# Fitting an antibody to a charged helical surface

The surface this antibody covers is largely helical and crowded with charge. Lysines and arginines sit among aspartates and glutamates, with a tyrosine, a leucine and a few polar side chains between them. It belongs to the small subunit of bacterial exodeoxyribonuclease 7.

The target sequence: MENINTSEKKINNLTFEEALKKLEENVLTLEKGDIGLDESIKIYEDGIKYSDYLLQRLDSAEKRIEELSAKNAEKDKQSFGVENLNI

The starting antibody Fv: VH: QVQLQQPGAELVKPGASVKLSCKASGYGLGLYDINWVKQRPGQGLEWIGNIVLLDGTDNYNERFKSKATLTVDTSSSTAYMQLSSLTSDDSAVYYCARLPSRPFPESYWGQGTLVTVSA VL: EIVMTQAAPSVPVTPGESVSISCRSSKSLLDLLGDNQLYWFLQRPGQSPQLLIYRASNRASGVPDRFSGSGSGTAFTLRISRVEAEDVGVYYCLQNTQYPLTFGAGTKLELK

The two are predicted to dock like this:
Amino acid sequence: MENINTSEKKINNLTFEEALKKLEENVLTLEKGDIGLDESIKIYEDGIKYSDYLLQRLDSAEKRIEELSAKNAEKDKQSFGVENLNI
Amino acid sequence: QVQLQQPGAELVKPGASVKLSCKASGYGLGLYDINWVKQRPGQGLEWIGNIVLLDGTDNYNERFKSKATLTVDTSSSTAYMQLSSLTSDDSAVYYCARLPSRPFPESYWGQGTLVTVSA
Amino acid sequence: EIVMTQAAPSVPVTPGESVSISCRSSKSLLDLLGDNQLYWFLQRPGQSPQLLIYRASNRASGVPDRFSGSGSGTAFTLRISRVEAEDVGVYYCLQNTQYPLTFGAGTKLELK
Repeated sequence: MENINTSEKKINNLTFEEALKKLEENVLTLEKGDIGLDESIKIYEDGIKYSDYLLQRLDSAEKRIEELSAKNAEKDKQSFGVENLNI
Repeated sequence: QVQLQQPGAELVKPGASVKLSCKASGYGLGLYDINWVKQRPGQGLEWIGNIVLLDGTDNYNERFKSKATLTVDTSSSTAYMQLSSLTSDDSAVYYCARLPSRPFPESYWGQGTLVTVSA
Repeated sequence: EIVMTQAAPSVPVTPGESVSISCRSSKSLLDLLGDNQLYWFLQRPGQSPQLLIYRASNRASGVPDRFSGSGSGTAFTLRISRVEAEDVGVYYCLQNTQYPLTFGAGTKLELK
């Protein structure tokens, strides 16, 4: 039986990892070539959706990191620069 | 093709709240974020924040964190923005939009909801 | 927060003239892949904004070739050759490299 805390942390992160896994499965299915044209088109279309989602999540994460980095630089400047200058 | 549908107008009283809707239709909408943008009469565009329709992941402009709350109903592909404690400064057109980004250079805008805060 | 500055609040033009609209950012918009995350919009009177230029220099689908974008890093220009009556409106630049997303204050293109 898995630890509840570990399972909850994995669940909170699984949307990205789940989409990546489904994209990988779709690629493998297309590479094998065991399916018809119509099914191949649908699997390809689904793969595009997972790829788009993953790219959006990465782009958003980068912008958030840049925001947090800017906030830390501004906070450090206010804490050390202003306080030090007022000595 | 992507469409974002917004109600045209809301008339509300000071101190009240309003919940604005943005219904997304078209290809793959559950995988996109929806951005909210404010425009006061005769003024420019301000980004309020965004929210991902699939999982509700949101980001806020700090200026709007105490004013706006973003939510989604994934099953209906509808994003919502609630504006609280309304004042005359909140009178504006509020757009929902897909804004262009590094992976996706396309952009789609709703027609905007005119919110009028009047005593 | 990245500040986007459009120094000219309005630009009067005569139809057929060419004009340039400037946008500057307080921080480089060049991303790790070598693209500038700078976008130009036109908002015509009574309408929602419409994307004109993505990643500083690429025309969006359906945008006439008289619109062109240039610049890199912190300085960007939208050029409109042979201005037409339908080009009247407010032009906004947008950065999408860092939250919060920020627009310039806009530059209104007016016919003389």

Every structure and binding outcome here is predicted by computation, and none is measured. Antibody residues carry H: for the heavy chain or L: for the light chain, and target residues have no prefix. Numbering runs sequentially along each chain and follows no antibody scheme. Each design is made from the best one so far, called the baseline, and compared with it.

## The light chain along S60 to E67

Consider L:Y99W: does predicted binding to the target drop? Yes, it drops. The tyrosine, in the CDR-L3 loop, lies against K63, R64 and E67, hydrogen bonds to S60, and shares a backbone hydrogen bond with K63. With tryptophan, the antibody cannot be placed reliably on the target. The larger ring may fit poorly among those long side chains, and the tyrosine stays.

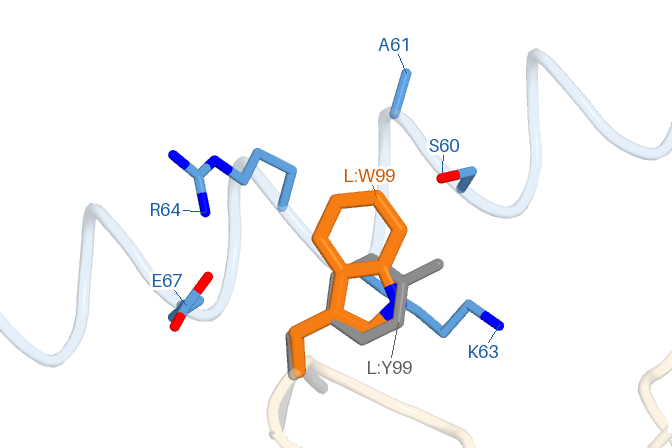
L:Y99W near S60, K63, R64 and E67, with the old side chain in gray, the new one in orange and target residues in blue. Here and below, any dashes link polar atoms that lie close in one sampled model; the text counts only contacts that most of the models share.

Would we expect L:L32H to bind less well than the baseline? No, we would expect better binding. This CDR-L1 position only grazes E62, whether it holds leucine or histidine, so the contacts do not explain the gain. A polar ring may simply suit the edge of a charged surface better than a greasy side chain. The mutation joins the baseline.

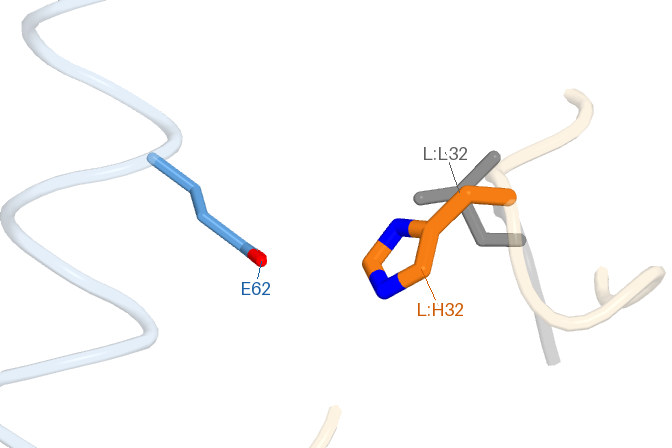
L:L32H beside the target's E62.

## The loops facing Y53 to R64

Is the design with H:D55S and H:S101I predicted to be worse at binding? Yes, far worse. In the baseline, H:D55 in CDR-H2 hydrogen bonds to Y53, while H:S101 in CDR-H3 just brushes D59. The double mutant has no dependable binding geometry. Serine may be too short to reach Y53, or isoleucine may be awkward beside an acid, but the two effects cannot be separated. Neither mutation is kept.

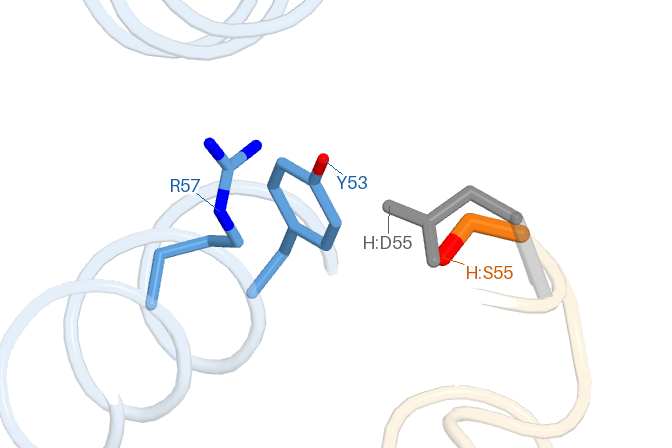
H:D55S with the target's Y53 and R57.

If a design with H:S101F and L:N96D were built, would it beat the baseline? Probably not, as it is predicted to fall short. H:S101 has only marginal contact with D59, and L:N96 in CDR-L3 hydrogen bonds to K63. An aspartate facing a lysine looks attractive on paper, yet no convincing complex emerges. The bulky phenylalanine or the new charge near the target's acids could be responsible, and both are dropped.

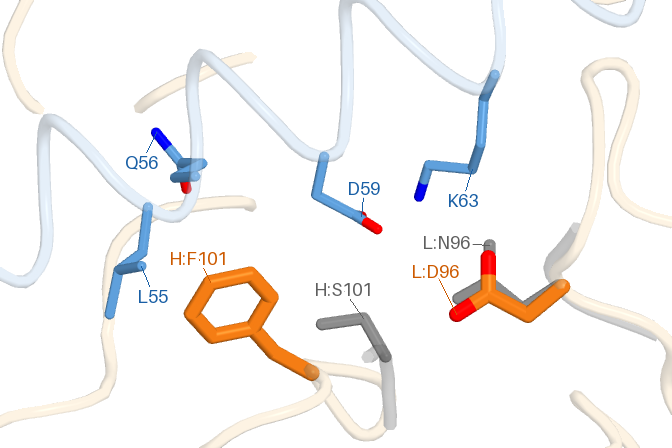
H:S101F and L:N96D with L55, Q56, D59 and K63.

Take H:D58P together with L:Y99L: does modelled binding fall? Yes, sharply. H:D58 in CDR-H2 only skims R64, whereas L:Y99 is nestled against S60, K63, R64 and E67. With both changed, the antibody's position becomes uncertain. Leucine gives up the ring and hydroxyl, and proline may strain the heavy-chain loop, though this pair alone cannot divide the blame. The baseline stands.

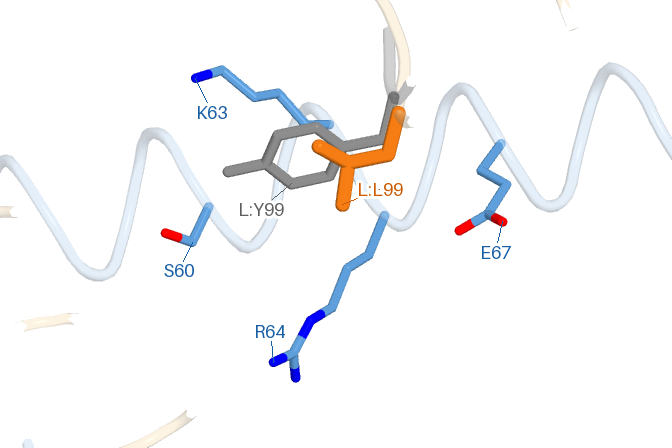
L:Y99L, one mutation of the pair, with S60, K63, R64 and E67.

## From CDR-H1 across to the light chain

Should we anticipate weaker binding from H:Y27N? No, comparable binding is anticipated. This CDR-H1 tyrosine makes glancing contact with E45 and I48, and the asparagine has no consistent contact at all. Losing a large ring at so little cost suggests that the position is peripheral. With no gain, the mutation is not carried forward.

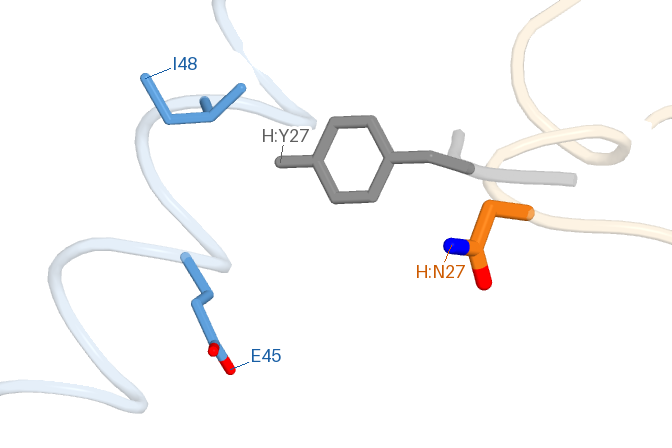
H:Y27N near E45 and I48.

Is L:Y99L on its own a worse binder in the prediction? Yes, it is worse. Leucine still rests against K63, R64 and E67, but loses the contacts with S60 and the backbone hydrogen bond with K63. Although L:N96 gains packing on K63, the heavy chain loosens: H:Y32 stops packing against D52, and H:D33 and H:F104 lose their contacts with Q56. The tyrosine, which stays, may help seat the whole antibody. This loss is milder than the pair's, so H:D58P probably added harm there.

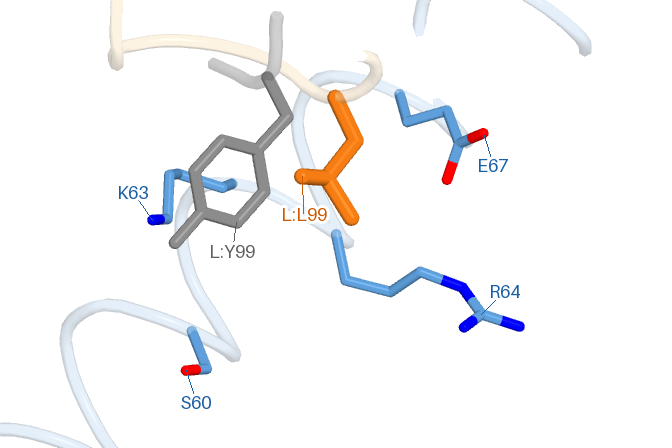
The single mutation L:Y99L among S60, K63, R64 and E67.

Suppose H:D33K were made: would it outbind the baseline? Probably not, since the prediction puts it far behind. The CDR-H1 aspartate is linked to Q56 by a backbone hydrogen bond, and the lysine version finds no trustworthy placement. Lysine both lengthens the side chain and reverses its charge, and either change could disturb a close fit around Q56. The aspartate is retained.

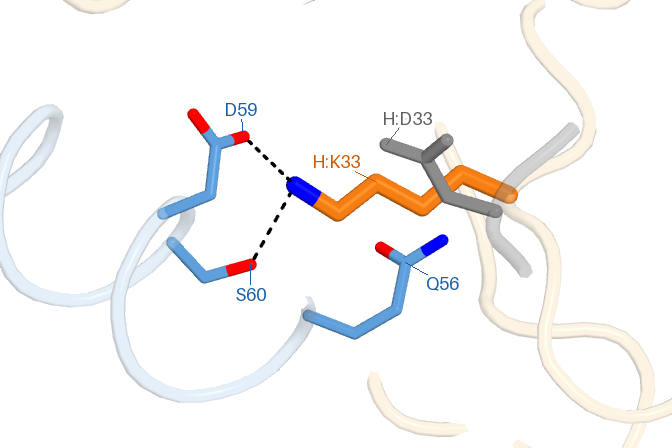
H:D33K with Q56, D59 and S60.

Now judge H:Y32W: does computed binding drop? No, it holds steady. The CDR-H1 tyrosine hydrogen bonds to D52 and leans against it, while tryptophan merely brushes Q56. Those lost contacts would suggest a penalty, so they do not explain the tie, and the link to D52 may be dispensable. The baseline keeps its tyrosine.

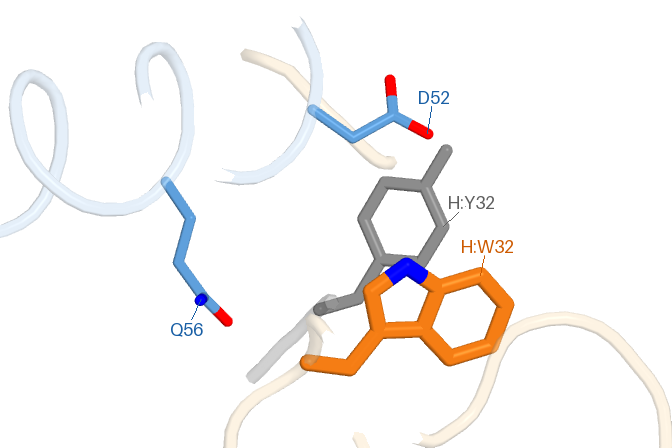
H:Y32W near D52 and Q56.

Would we expect L:K27R to weaken binding? No, we would expect about the same. The CDR-L1 lysine forms a salt bridge with E66. Arginine keeps the positive charge but loses that pairing, and only grazes A70. Salt bridges exposed to water often contribute little, which may be the case here. The lysine remains.

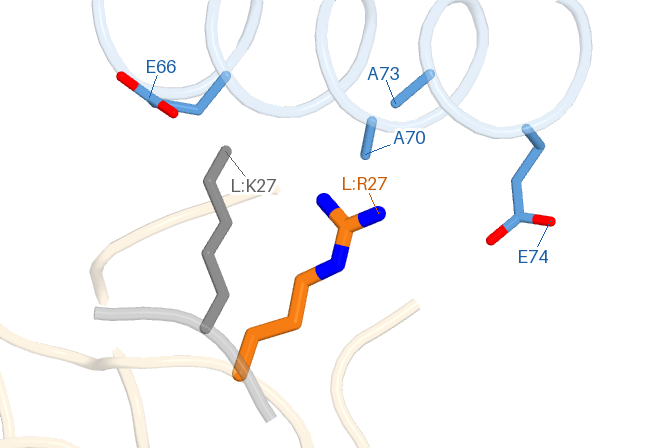
L:K27R with E66, A70, A73 and E74.

## CDR-L3 beside E66 and E67

Is L:Q98D predicted to bind worse than the baseline? Yes, and by a wide margin. The neutral glutamine lies against E66 and E67, whereas the aspartate design yields no reliable complex. The likely reason is repulsion, because the mutation puts a negative charge beside two glutamates, although the shorter reach could also cost packing. It is discarded.

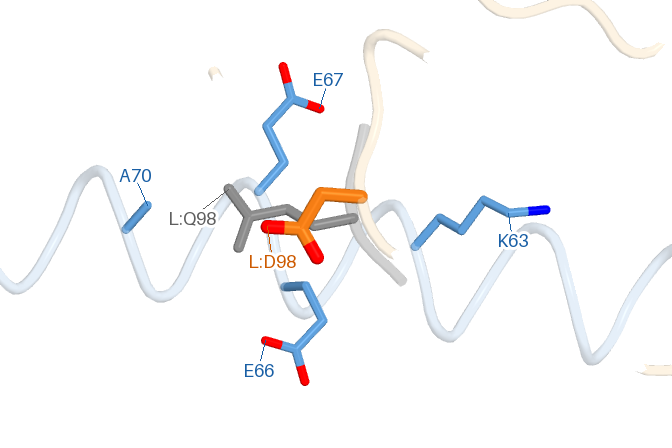
L:Q98D with K63, E66, E67 and A70.

Assuming L:Y99N were built, would it improve on the baseline? Probably not, as it is predicted to fall far short. The tyrosine's spread of contacts across S60, K63, R64 and E67 gives way to an uncertain placement. Asparagine can form hydrogen bonds but offers little surface, which suggests that polarity cannot substitute for a ring of suitable size. The baseline is unchanged.

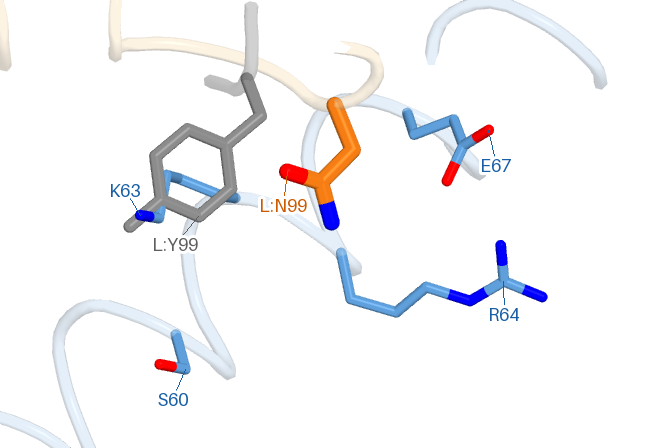
L:Y99N among S60, K63, R64 and E67.

Pair H:D55I with L:Q98D: does predicted binding decline? Yes, steeply. Isoleucine's side chain cannot make the hydrogen bond that H:D55 forms with Y53, and the light chain again brings an acid to E66 and E67. No clear binding arrangement results. Since L:Q98D alone already causes a large predicted loss, this says little about H:D55I. Neither is kept.

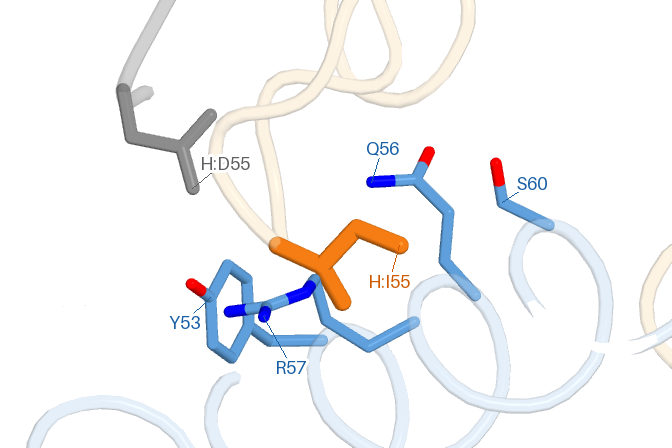
H:D55I with Y53, Q56, R57 and S60.

## CDR-H2 and CDR-L3 along the helix

Should we anticipate poorer binding from H:V52P with H:L53P? No, better binding is anticipated. In CDR-H2, H:V52 only skims Q56 and H:L53 has no lasting contact. Afterward, H:P52 lightly touches S60 and R64, while H:P53 settles against Y53 and Q56. H:L31 also gains packing on I11, though H:L54 loses its packing on Y53 and H:D55 its hydrogen bond to it.

Prolines restrict the backbone and often sit well against aromatic rings, so the pair may hold the loop in a more complementary shape. Neither can be credited alone, and both enter the baseline.

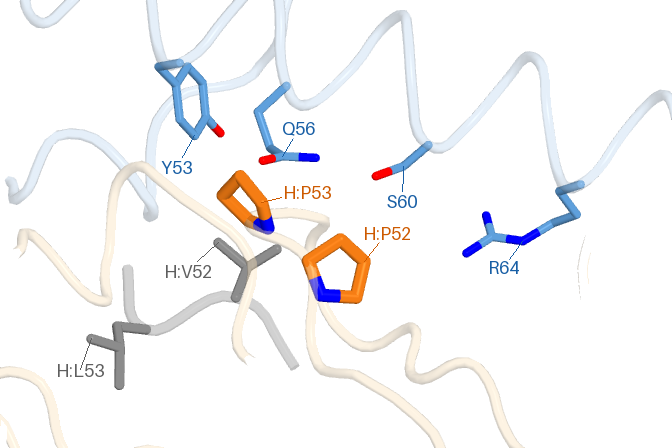
H:V52P and H:L53P with Y53, Q56, S60 and R64.

Is H:L54G worse at binding in the model? No, it is better. In the proline-containing loop, the leucine does little more than graze R57. Glycine makes a backbone hydrogen bond to N12, near the start of the target chain, and H:R98 in CDR-H3 gains a hydrogen bond to Q56. Removing a nearly idle side chain may let the backbone turn or approach more closely. The glycine is carried forward.

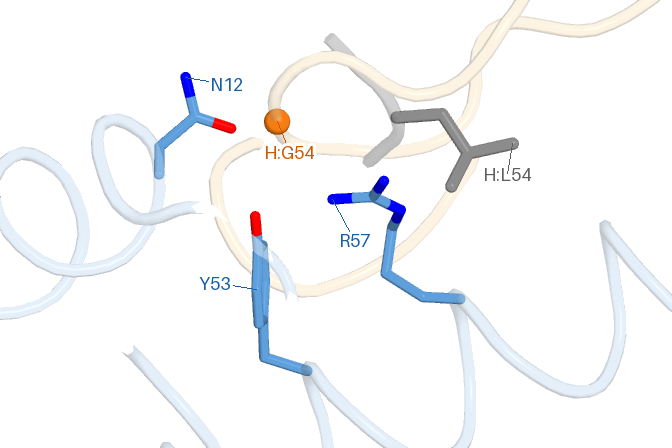
H:L54G with N12, Y53 and R57.

If L:Y99Q were built on this baseline, would it come out ahead? Probably not, because its predicted binding is weaker. Glutamine still lies against K63 and E67, but gives up the tyrosine's packing on S60 and R64 and its backbone hydrogen bond with K63. Elsewhere, H:P52 gains packing on S60, while H:D33 loses a hydrogen bond to Q56, and L:N96 and L:Q98 lose their packing on K63 and E66, respectively. The baseline tyrosine no longer hydrogen bonds to S60, so its advantage probably comes largely from shape. It stays.

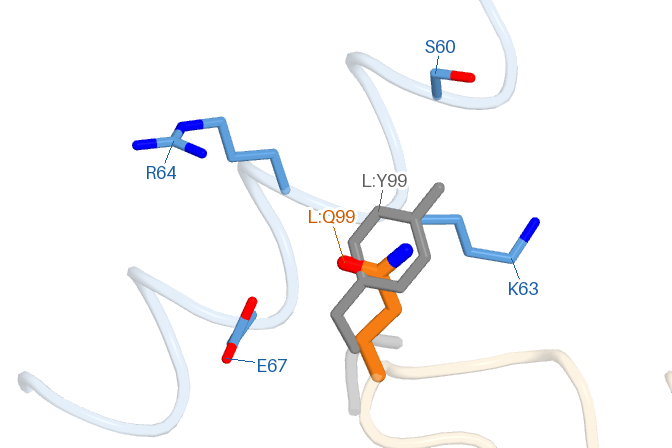
L:Y99Q among S60, K63, R64 and E67.

Consider H:P53E: does computed binding drop? Yes, a long way. Proline presses against both Y53 and Q56, and glutamate keeps only Y53. H:L31 also loses its packing on E8, I11 and K49, which a new contact between L:Q98 and E67 does not offset. A flexible, charged residue may undo the loop shape that helps seat neighboring CDR-H1. The proline is retained.

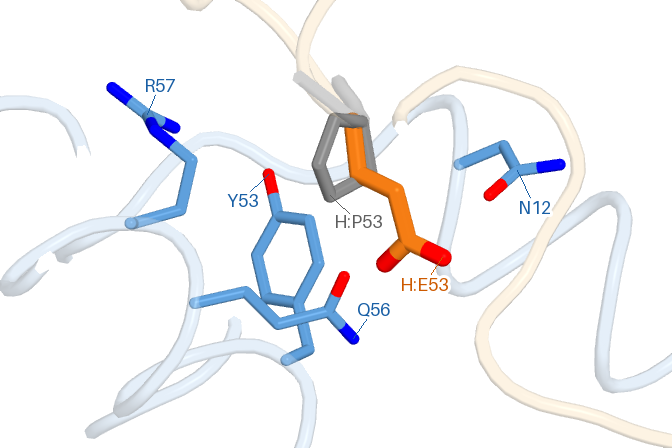
H:P53E with N12, Y53, Q56 and R57.

## The interface as a whole

The best design carries L:L32H, H:V52P, H:L53P and H:L54G. It is predicted to bind far better than the start, and its interface is modelled with confidence.

Its sequence: VH: QVQLQQPGAELVKPGASVKLSCKASGYGLGLYDINWVKQRPGQGLEWIGNIPPGDGTDNYNERFKSKATLTVDTSSSTAYMQLSSLTSDDSAVYYCARLPSRPFPESYWGQGTLVTVSA VL: EIVMTQAAPSVPVTPGESVSISCRSSKSLLDHLGDNQLYWFLQRPGQSPQLLIYRASNRASGVPDRFSGSGSGTAFTLRISRVEAEDVGVYYCLQNTQYPLTFGAGTKLELK

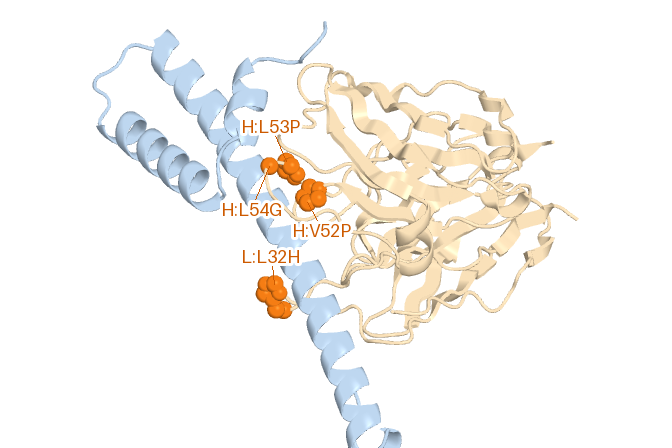
The whole final complex, with the target in pale blue, the antibody in pale orange and side chains that differ from the start as orange spheres.

On the light chain, the predictions favor tyrosine at L:99, spread across S60, K63, R64 and E67. Tryptophan, leucine and glutamine all do worse there, and asparagine much worse. Beside it, the best design keeps neutral amides, with L:N96 at K63 and L:Q98 at E66. Histidine is preferred to leucine at L:32, for reasons the contacts leave open.

On the heavy chain, they favor a compact proline-proline-glycine run at H:52 to H:54, which packs against Y53 and Q56 and reaches N12 through a backbone hydrogen bond. Q56 is a hub, with hydrogen bonds to H:D33 and H:R98. Nonpolar H:L31 covers E8, I11 and K49, while H:P103 and H:F104 cover the area around L55. Salt bridges join H:D55 to R57 and H:R102 to E62, although no single mutation tests their worth.

The substitutions tried at H:27, H:32 and L:27 make little difference. What the predictions argue against is replacing L:Y99, placing an acid at L:98 beside the target's glutamates, putting lysine at H:33, or trading the proline at H:53 for glutamate. Proline at H:58 is probably best avoided too.